# Mutating a minibinder against dTDP-4-dehydrorhamnose 3,5-epimerase

The target is dTDP-4-dehydrorhamnose 3,5-epimerase: MNFTPTPLSSSYLIDLNPFQDERGWFARYFSKDLFEQIGHTKEWVQMNHSVTYKKGTIRGMHFQVKPYREVKMVRCIAGSVYDVIVDLREGSPTFLQWYGVELSAANRRMLYIPEGFAHGFQCLADNCELLYHHTEFYTPAAEAGLRYNDPLLNIAWPLPVTLLSPRDEKHPYLTEDFKGI

The starting binder is: DDDDDDDEEILLKLFEERIKAVKEFKKLLKDNEDIRKEFWKFLKKFHKDGTYEELAEKIQKFFEKKGRDDLLEAFSKIYEVNKKIREIERRR

Predicted structure:
């Protein structure tokens, strides 16, 4: 298992080290001792699985506000997505900057997303499946979002958008007084 | 060895370049309060249904109309870096 820092501090790309033979492959994708190397100390308290049917669909940009911020870890187990994170930490040298990466069943990569980030993705194929790991419970009163096409975020989505939920269409754009989460 | 490995290295460099370009743009806005206030007012009235390219062009036109070639150039650098990122991601 290999941890590569992204340009947004405390976020990591995670590459697995599968054992492969004629039957297939086996990989440990979480180990408490290994994750302590990147300062991960909180427990995963919820795990989610999504299926997104249509190529070009966007989900995001999602986050929870204090005191219910979360670490999130995401992997794609079917298809391929362009996964995007946005730094919303007050005082961060990369505040409001984003990073994007392809996560797929083929590359088996994971993204480790610290507290204070927004998360979203675009399907690069039909029938994409993601697994999500969270250090905080889903808390509707703390749930918030930012619009996927905010002109200041300026996220370079690789495909035209084909589908959004009504809720994701209604997330606010950034305002000048936004201080982070 | 593999062109995909080269692409990953290029993408990480492009994201670092983007971070720097965004910092430069923000500094210019911070240092120029009158144009910063006008820009936020423009963004409130701005129709945001377009493509990534259409949204970027509207911002470029805003700075062009204001005669702020420095801000136009700074924002355009961010856009060109994003375009390079998209070109690599699309060929995968």

All structures and binding changes here are computer predictions, not laboratory measurements.

## Round 1: valine in place of Glu8, glutamine in place of Arg86

Is predicted binding lower or higher after these two binder mutations? Higher, and both carry forward. In helix 1, valine gives up a salt bridge to the target's Arg109. In helix 4, glutamine still rests on the target's Ala156 and hydrogen-bonds to its backbone instead of Trp157's. The binder also shifts, and the contacts single out neither mutation as the cause.

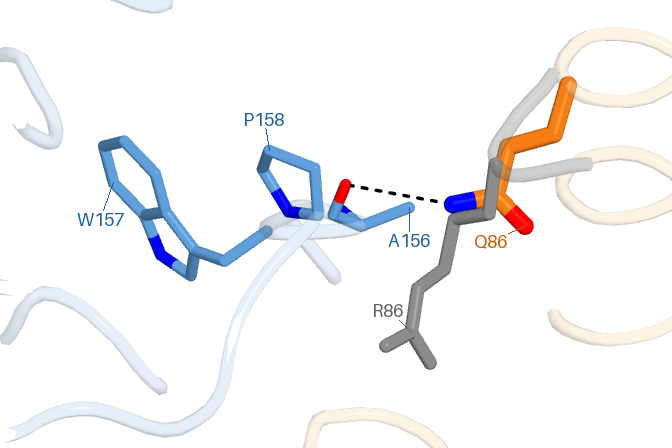
Glutamine (orange) in place of Arg86 (gray), with the target's Ala156, Trp157 and Pro158 in blue. Dashes in these pictures mark polar contacts in a single prediction; the description keeps to bonds found in a majority of the models.

## Round 2: methionine in place of Glu89

How does this variant's predicted binding compare with the best design so far? It is tighter, so methionine stays. The helix 4 glutamate only grazes the target's Tyr82, whereas methionine packs against it. A flexible, nonpolar side chain probably suits that ring better. The binder moves, bringing its Leu12 onto the target's Tyr99 and its Phe15 onto Trp98 and Tyr99.

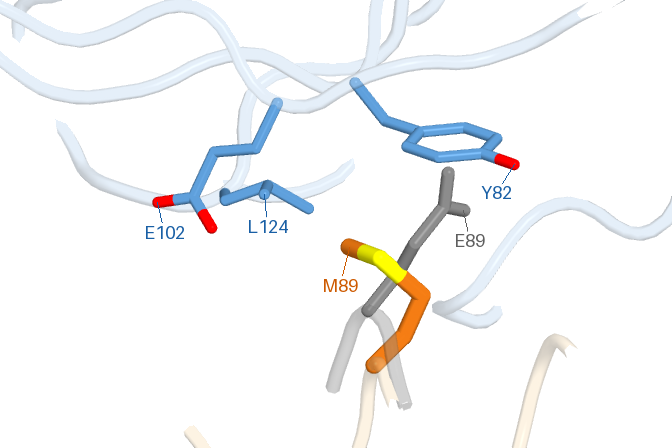
Methionine in place of Glu89, near the target's Tyr82, Glu102 and Leu124.

## Round 3: phenylalanine in place of Trp40, histidine in place of Ile85

Is this variant predicted to be a stronger binder than the best design so far? No, far weaker, and it is dropped. Trp40 in helix 2 spans the target's Leu152, Leu174, Thr175 and Glu176, while the smaller phenylalanine reaches only Leu152. Histidine in helix 4 meets the target's Trp98, and the binder shifts, losing helix 1 contacts with Pro7 and Tyr99. Either mutation could be responsible.

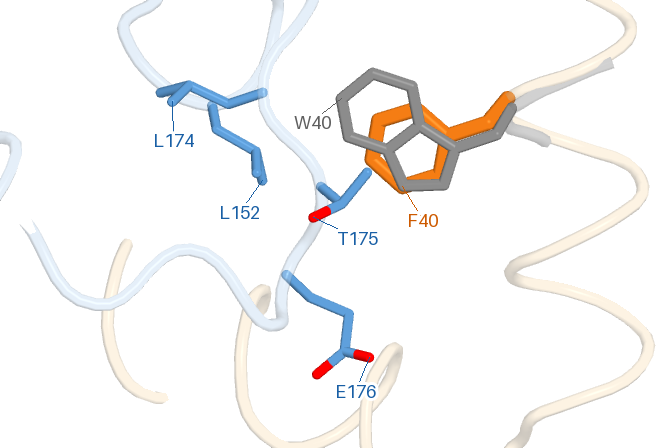
Phenylalanine in place of Trp40, with the target's Leu152, Leu174, Thr175 and Glu176.

## Round 4: arginine in place of Lys26, phenylalanine in place of Trp40

Does this variant bind more tightly in the model than the best design so far? No, about as tightly, so neither mutation is adopted. Arginine in helix 1 keeps lysine's hydrogen bond to the target's Phe95 backbone and adds one to Leu96. Phenylalanine holds the target's Leu152 and Glu176. The smaller ring seems tolerable, though arginine might mask a cost.

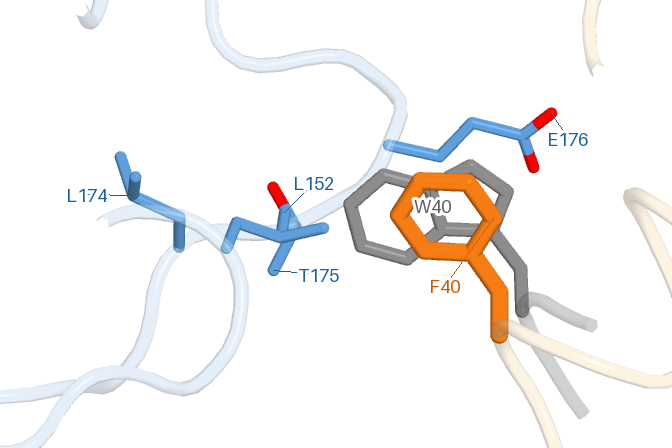
Phenylalanine in place of Trp40, beside the target's Leu152 and Leu174 to Glu176.

## Round 5: threonine in place of Val8, methionine in place of Arg18, arginine in place of Asn82, leucine in place of Ile85

Does this variant retain less predicted affinity than the best design so far? No, about the same, and it is set aside. Threonine has no steady contact, and methionine loses Arg18's hydrogen bond to the target's Leu153 backbone. Arg82 lies along the target's Asn154 to Ala156, while leucine packs against Trp98. Gains and losses may cancel.

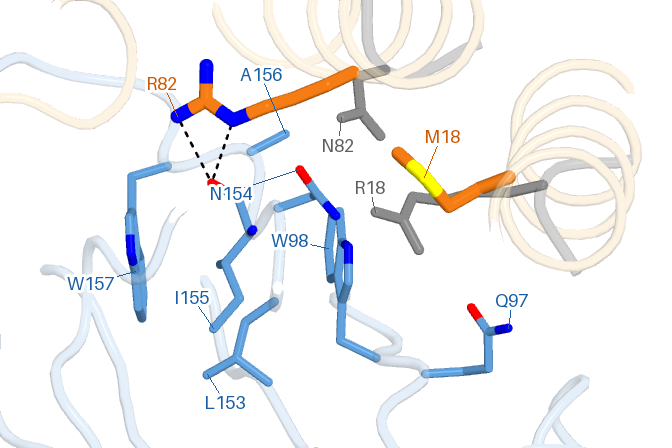
Arginine in place of Asn82 and methionine in place of Arg18, near the target's Gln97, Trp98 and Leu153 to Trp157.

## Round 6: arginine in place of Lys26

Would you keep this mutation or drop it? Either would do, since predicted binding hardly moves; lysine stays. Arginine again bonds to the target's Phe95 and Leu96 backbones, but the binder's Phe39 leaves the target's Leu152. With arginine neutral alone, it probably hides little in round 4.

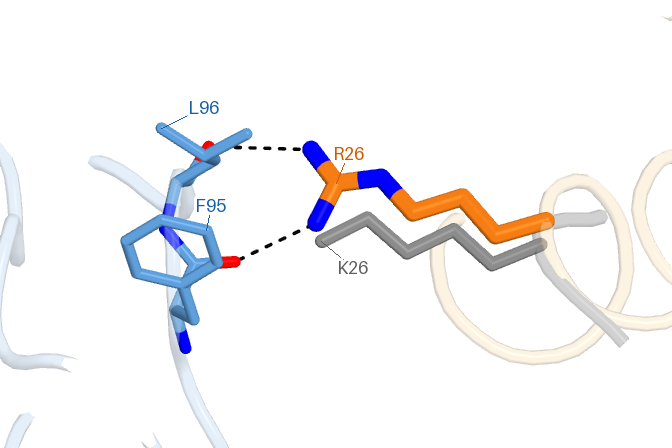
Arginine in place of Lys26, with the target's Phe95 and Leu96.

## Round 7: histidine in place of Ile85

Is predicted binding lower or higher after this mutation? Lower, so isoleucine stays. Isoleucine merely brushes the target's Tyr82; histidine hydrogen-bonds to it and presses on Trp98 and Ala156. The binder shifts, and its Phe15 leaves the target's Trp98 and Tyr99. Since leucine is tolerated here in round 5, the polar ring may be what disturbs this packing.

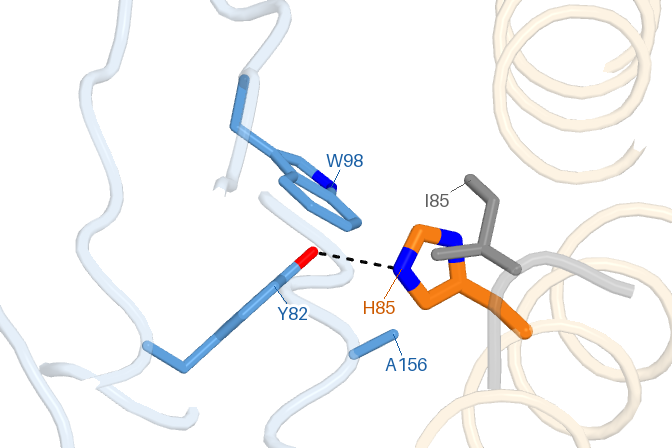
Histidine in place of Ile85, among the target's Tyr82, Trp98 and Ala156.

## Round 8: asparagine in place of Leu55

How does this variant's predicted binding compare with the best design so far? It is much the same, and leucine stays. This helix 3 leucine leans on the target's Asn149, whereas asparagine finds no steady partner. That packing appears to contribute little.

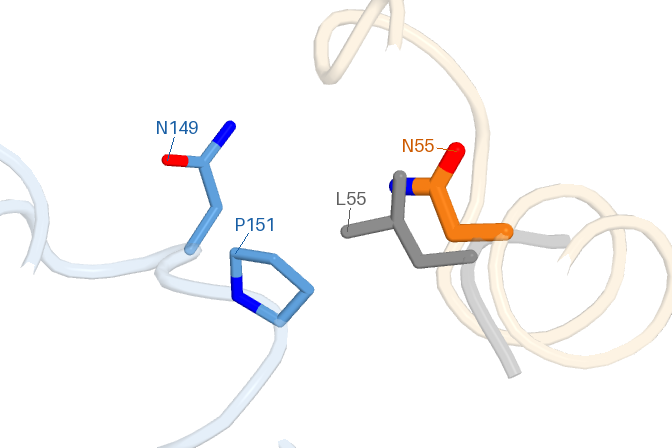
Asparagine in place of Leu55, near the target's Asn149 and Pro151.

## Round 9: aspartate in place of Lys23, arginine in place of Lys26

Is this variant predicted to be a stronger binder than the best design so far? No, roughly equivalent, so it is not adopted. Lys23 in helix 1 only skims the target's Pro93 and Gln97. Aspartate hydrogen-bonds to Gln97, and arginine repeats its backbone bonds. Position 23 seems to accept either charge.

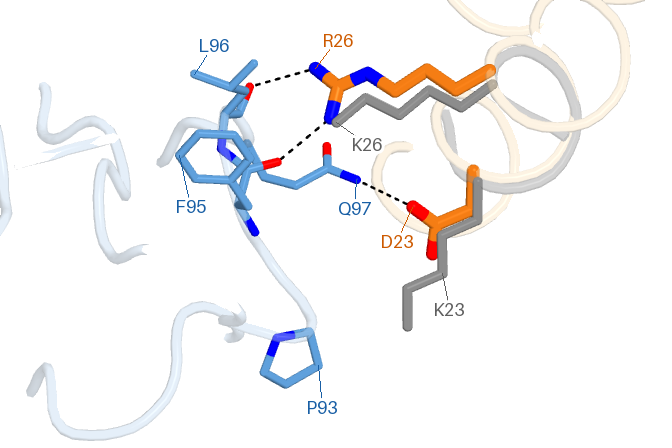
Aspartate in place of Lys23 and arginine in place of Lys26, with the target's Pro93, Phe95, Leu96 and Gln97.

## Round 10: tyrosine in place of Phe15, lysine in place of Arg92

Does this variant bind more tightly in the model than the best design so far? No, far less tightly, and it is dropped. Tyrosine stays on the target's Trp98 to Gly100 and hydrogen-bonds to Tyr82 and the Gly100 backbone, but loses Pro7. At the binder's tail, lysine preserves the salt bridge to the target's Glu102. Fitting a hydroxyl into a largely nonpolar patch is the likelier problem, though neither mutation is tested alone.

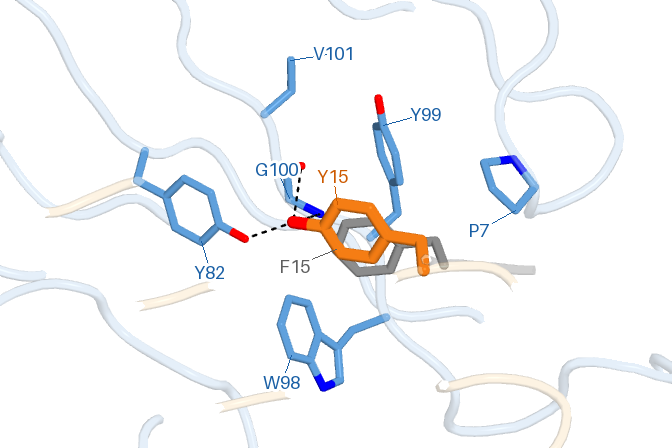
Tyrosine in place of Phe15, with the target's Pro7, Tyr82 and Trp98 to Val101.

## Round 11: phenylalanine in place of Trp40, leucine in place of Phe46

Does this variant retain less predicted affinity than the best design so far? No, about as much, and it is set aside. Phe40 again keeps the target's Leu152 and Glu176. In the loop after helix 2, leucine loses Phe46's contact with the target's Pro151, which the binder's Leu55 now meets, perhaps compensating.

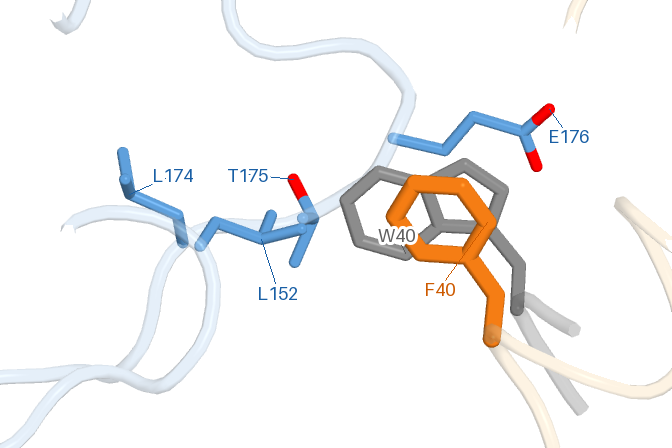
Phenylalanine in place of Trp40, near the target's Leu152, Leu174, Thr175 and Glu176.

## Round 12: phenylalanine in place of Glu16, threonine in place of Ile19, arginine in place of Lys26, methionine in place of Arg92

Would you keep these mutations or drop them? Drop them; predicted binding suffers badly. Both Phe16 and Thr19 in helix 1 lose the target's Pro7, threonine also loses Thr94, and methionine cannot form the salt bridge to Glu102. The binder shifts, with Arg26 reaching the target's backbone around Glu176. Those new bonds apparently cannot offset the losses, whose separate costs are unknown.

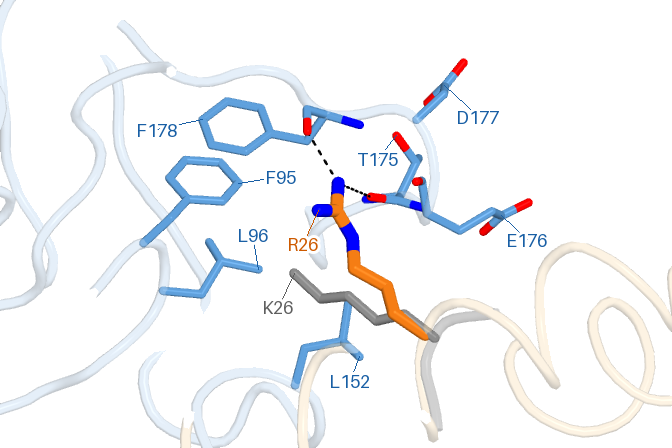
Arginine in place of Lys26, with the target's Phe95, Leu96, Leu152 and Thr175 to Phe178.

## Round 13: valine in place of Phe15, serine in place of Ile19

Is predicted binding lower or higher after these mutations? Much lower, so both are discarded. Valine touches the target's Pro7 and Gln97 but no longer covers Trp98 to Gly100. Of isoleucine's target partners, Pro7, Thr94 and Gln97, serine keeps only Gln97. Shrinking both side chains probably leaves this surface poorly filled.

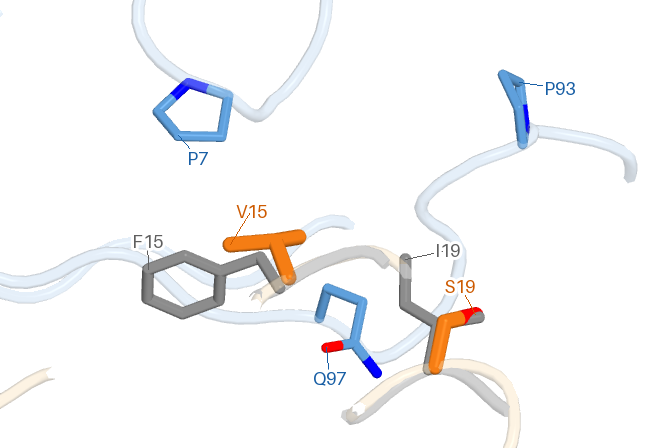
Valine in place of Phe15 and serine in place of Ile19, with the target's Pro7, Pro93 and Gln97.

## Round 14: arginine in place of Lys26, leucine in place of Phe46, asparagine in place of Gly50, asparagine in place of Leu55

How does this variant's predicted binding compare with the best design so far? It is tighter, and all four mutations carry forward. Arg26 makes its familiar bonds. Leu46 packs on the target's Pro151, and its backbone bonds to Tyr173. Where glycine has no steady contact, Asn50's backbone bonds to the target's Asn149, and Asn55 bonds to that residue too.

The binder's neighboring His47 and Lys48 also gain backbone bonds, suggesting a better-seated loop. Arg26 and Asn55 are each neutral alone and Asn50 is never isolated, so the credit belongs to the combination.

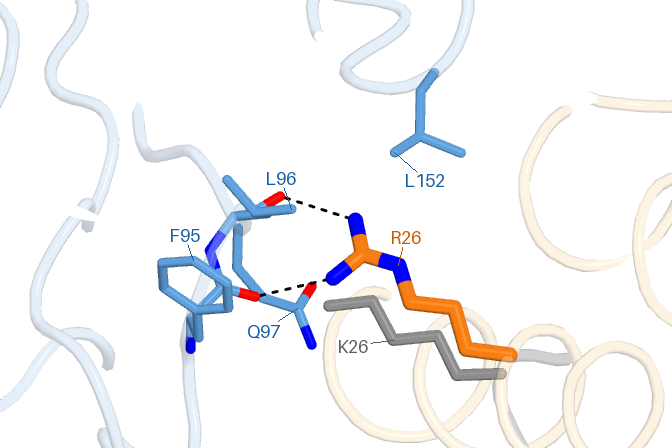
Arginine in place of Lys26, near the target's Phe95 to Gln97 and Leu152.

## Round 15: methionine in place of Phe15, arginine in place of Ile19

Is this variant predicted to be a stronger binder than the best design so far? No, far weaker, and it is dropped. Methionine keeps the target's Trp98 and Tyr99, and arginine keeps Thr94 and Gln97, but both lose Pro7. Long, flexible chains seem to be poor substitutes for this ring and branched hydrocarbon.

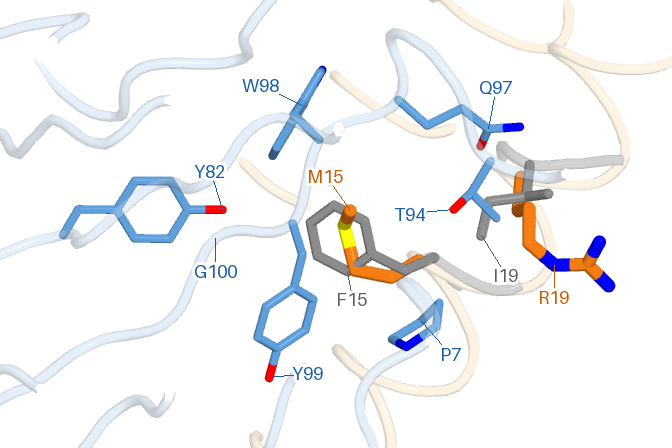
Methionine in place of Phe15 and arginine in place of Ile19, with the target's Pro7, Thr94 and Gln97 to Gly100.

## Round 16: glycine in place of Glu16, lysine in place of Arg18, lysine in place of Ile19, isoleucine in place of Lys48

Does this variant bind more tightly in the model than the best design so far? No, far less tightly, so it is discarded. Lys18 keeps the bond to the target's Leu153, but Gly16 and Lys19 lose Pro7, and glycine may destabilize helix 1. As the binder shifts, Ile48 trades backbone bonds with the target's Arg147 and Asn149 for packing on Val161, Leu163 and Leu164. Too much changes to blame one mutation.

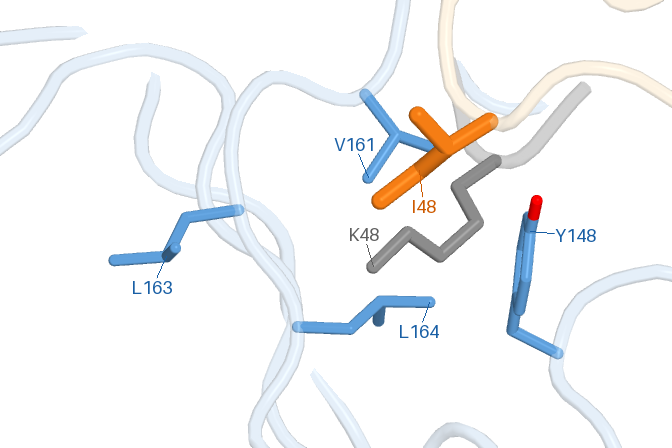
Isoleucine in place of Lys48, with the target's Tyr148, Val161, Leu163 and Leu164.

## Round 17: tyrosine in place of Arg26, glycine in place of His47

Does this variant retain less predicted affinity than the best design so far? No, about the same, and it is not adopted. Tyrosine exchanges backbone bonds to the target's Phe95 and Leu96 for packing on Leu152. Glycine keeps the bond to the target's Tyr173, which needs only the binder's backbone.

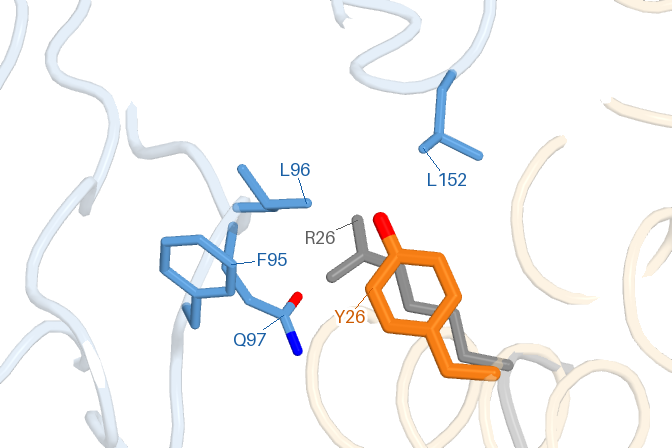
Tyrosine in place of Arg26, with the target's Phe95 to Gln97 and Leu152.

## The final design

The best design comes from round 14, with Val8, Arg26, Leu46, Asn50, Asn55, Gln86 and Met89. It is predicted to bind far better than the start, through a confidently modelled interface.

Its sequence is: DDDDDDDVEILLKLFEERIKAVKEFRKLLKDNEDIRKEFWKFLKKLHKDNTYEENAEKIQKFFEKKGRDDLLEAFSKIYEVNKKIQEIMRRR

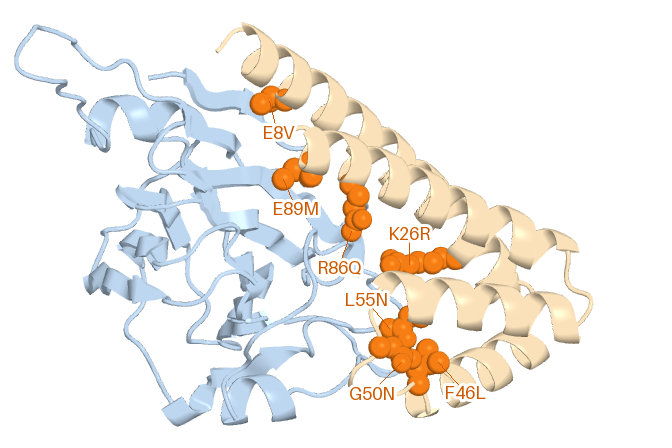
The whole complex, with the target pale blue, the binder pale orange and the mutated side chains as orange spheres.

## What this target wants from a binder

The predictions favor phenylalanine at binder position 15 and isoleucine at 19, covering the target's Pro7, Thr94 and Gln97 to Gly100. Every variant altering either fares far worse, although always with other mutations present. In helix 4, they favor nonpolar methionine at 89 against the target's Tyr82 and an aliphatic side chain at 85.

They also favor an aromatic ring at binder position 40 on the target's Leu152, and a loop at 46 to 50 whose backbone bonds to the target's Arg147, Asn149 and Tyr173, supported by Asn55. Binder positions 23, 26 and 47 appear more forgiving.

The changes to avoid are smaller, more polar or floppier side chains at 15 and 19, and histidine at 85. Extra hydrogen bonds do not guarantee better predicted binding, especially when they come at the expense of helix 1 packing.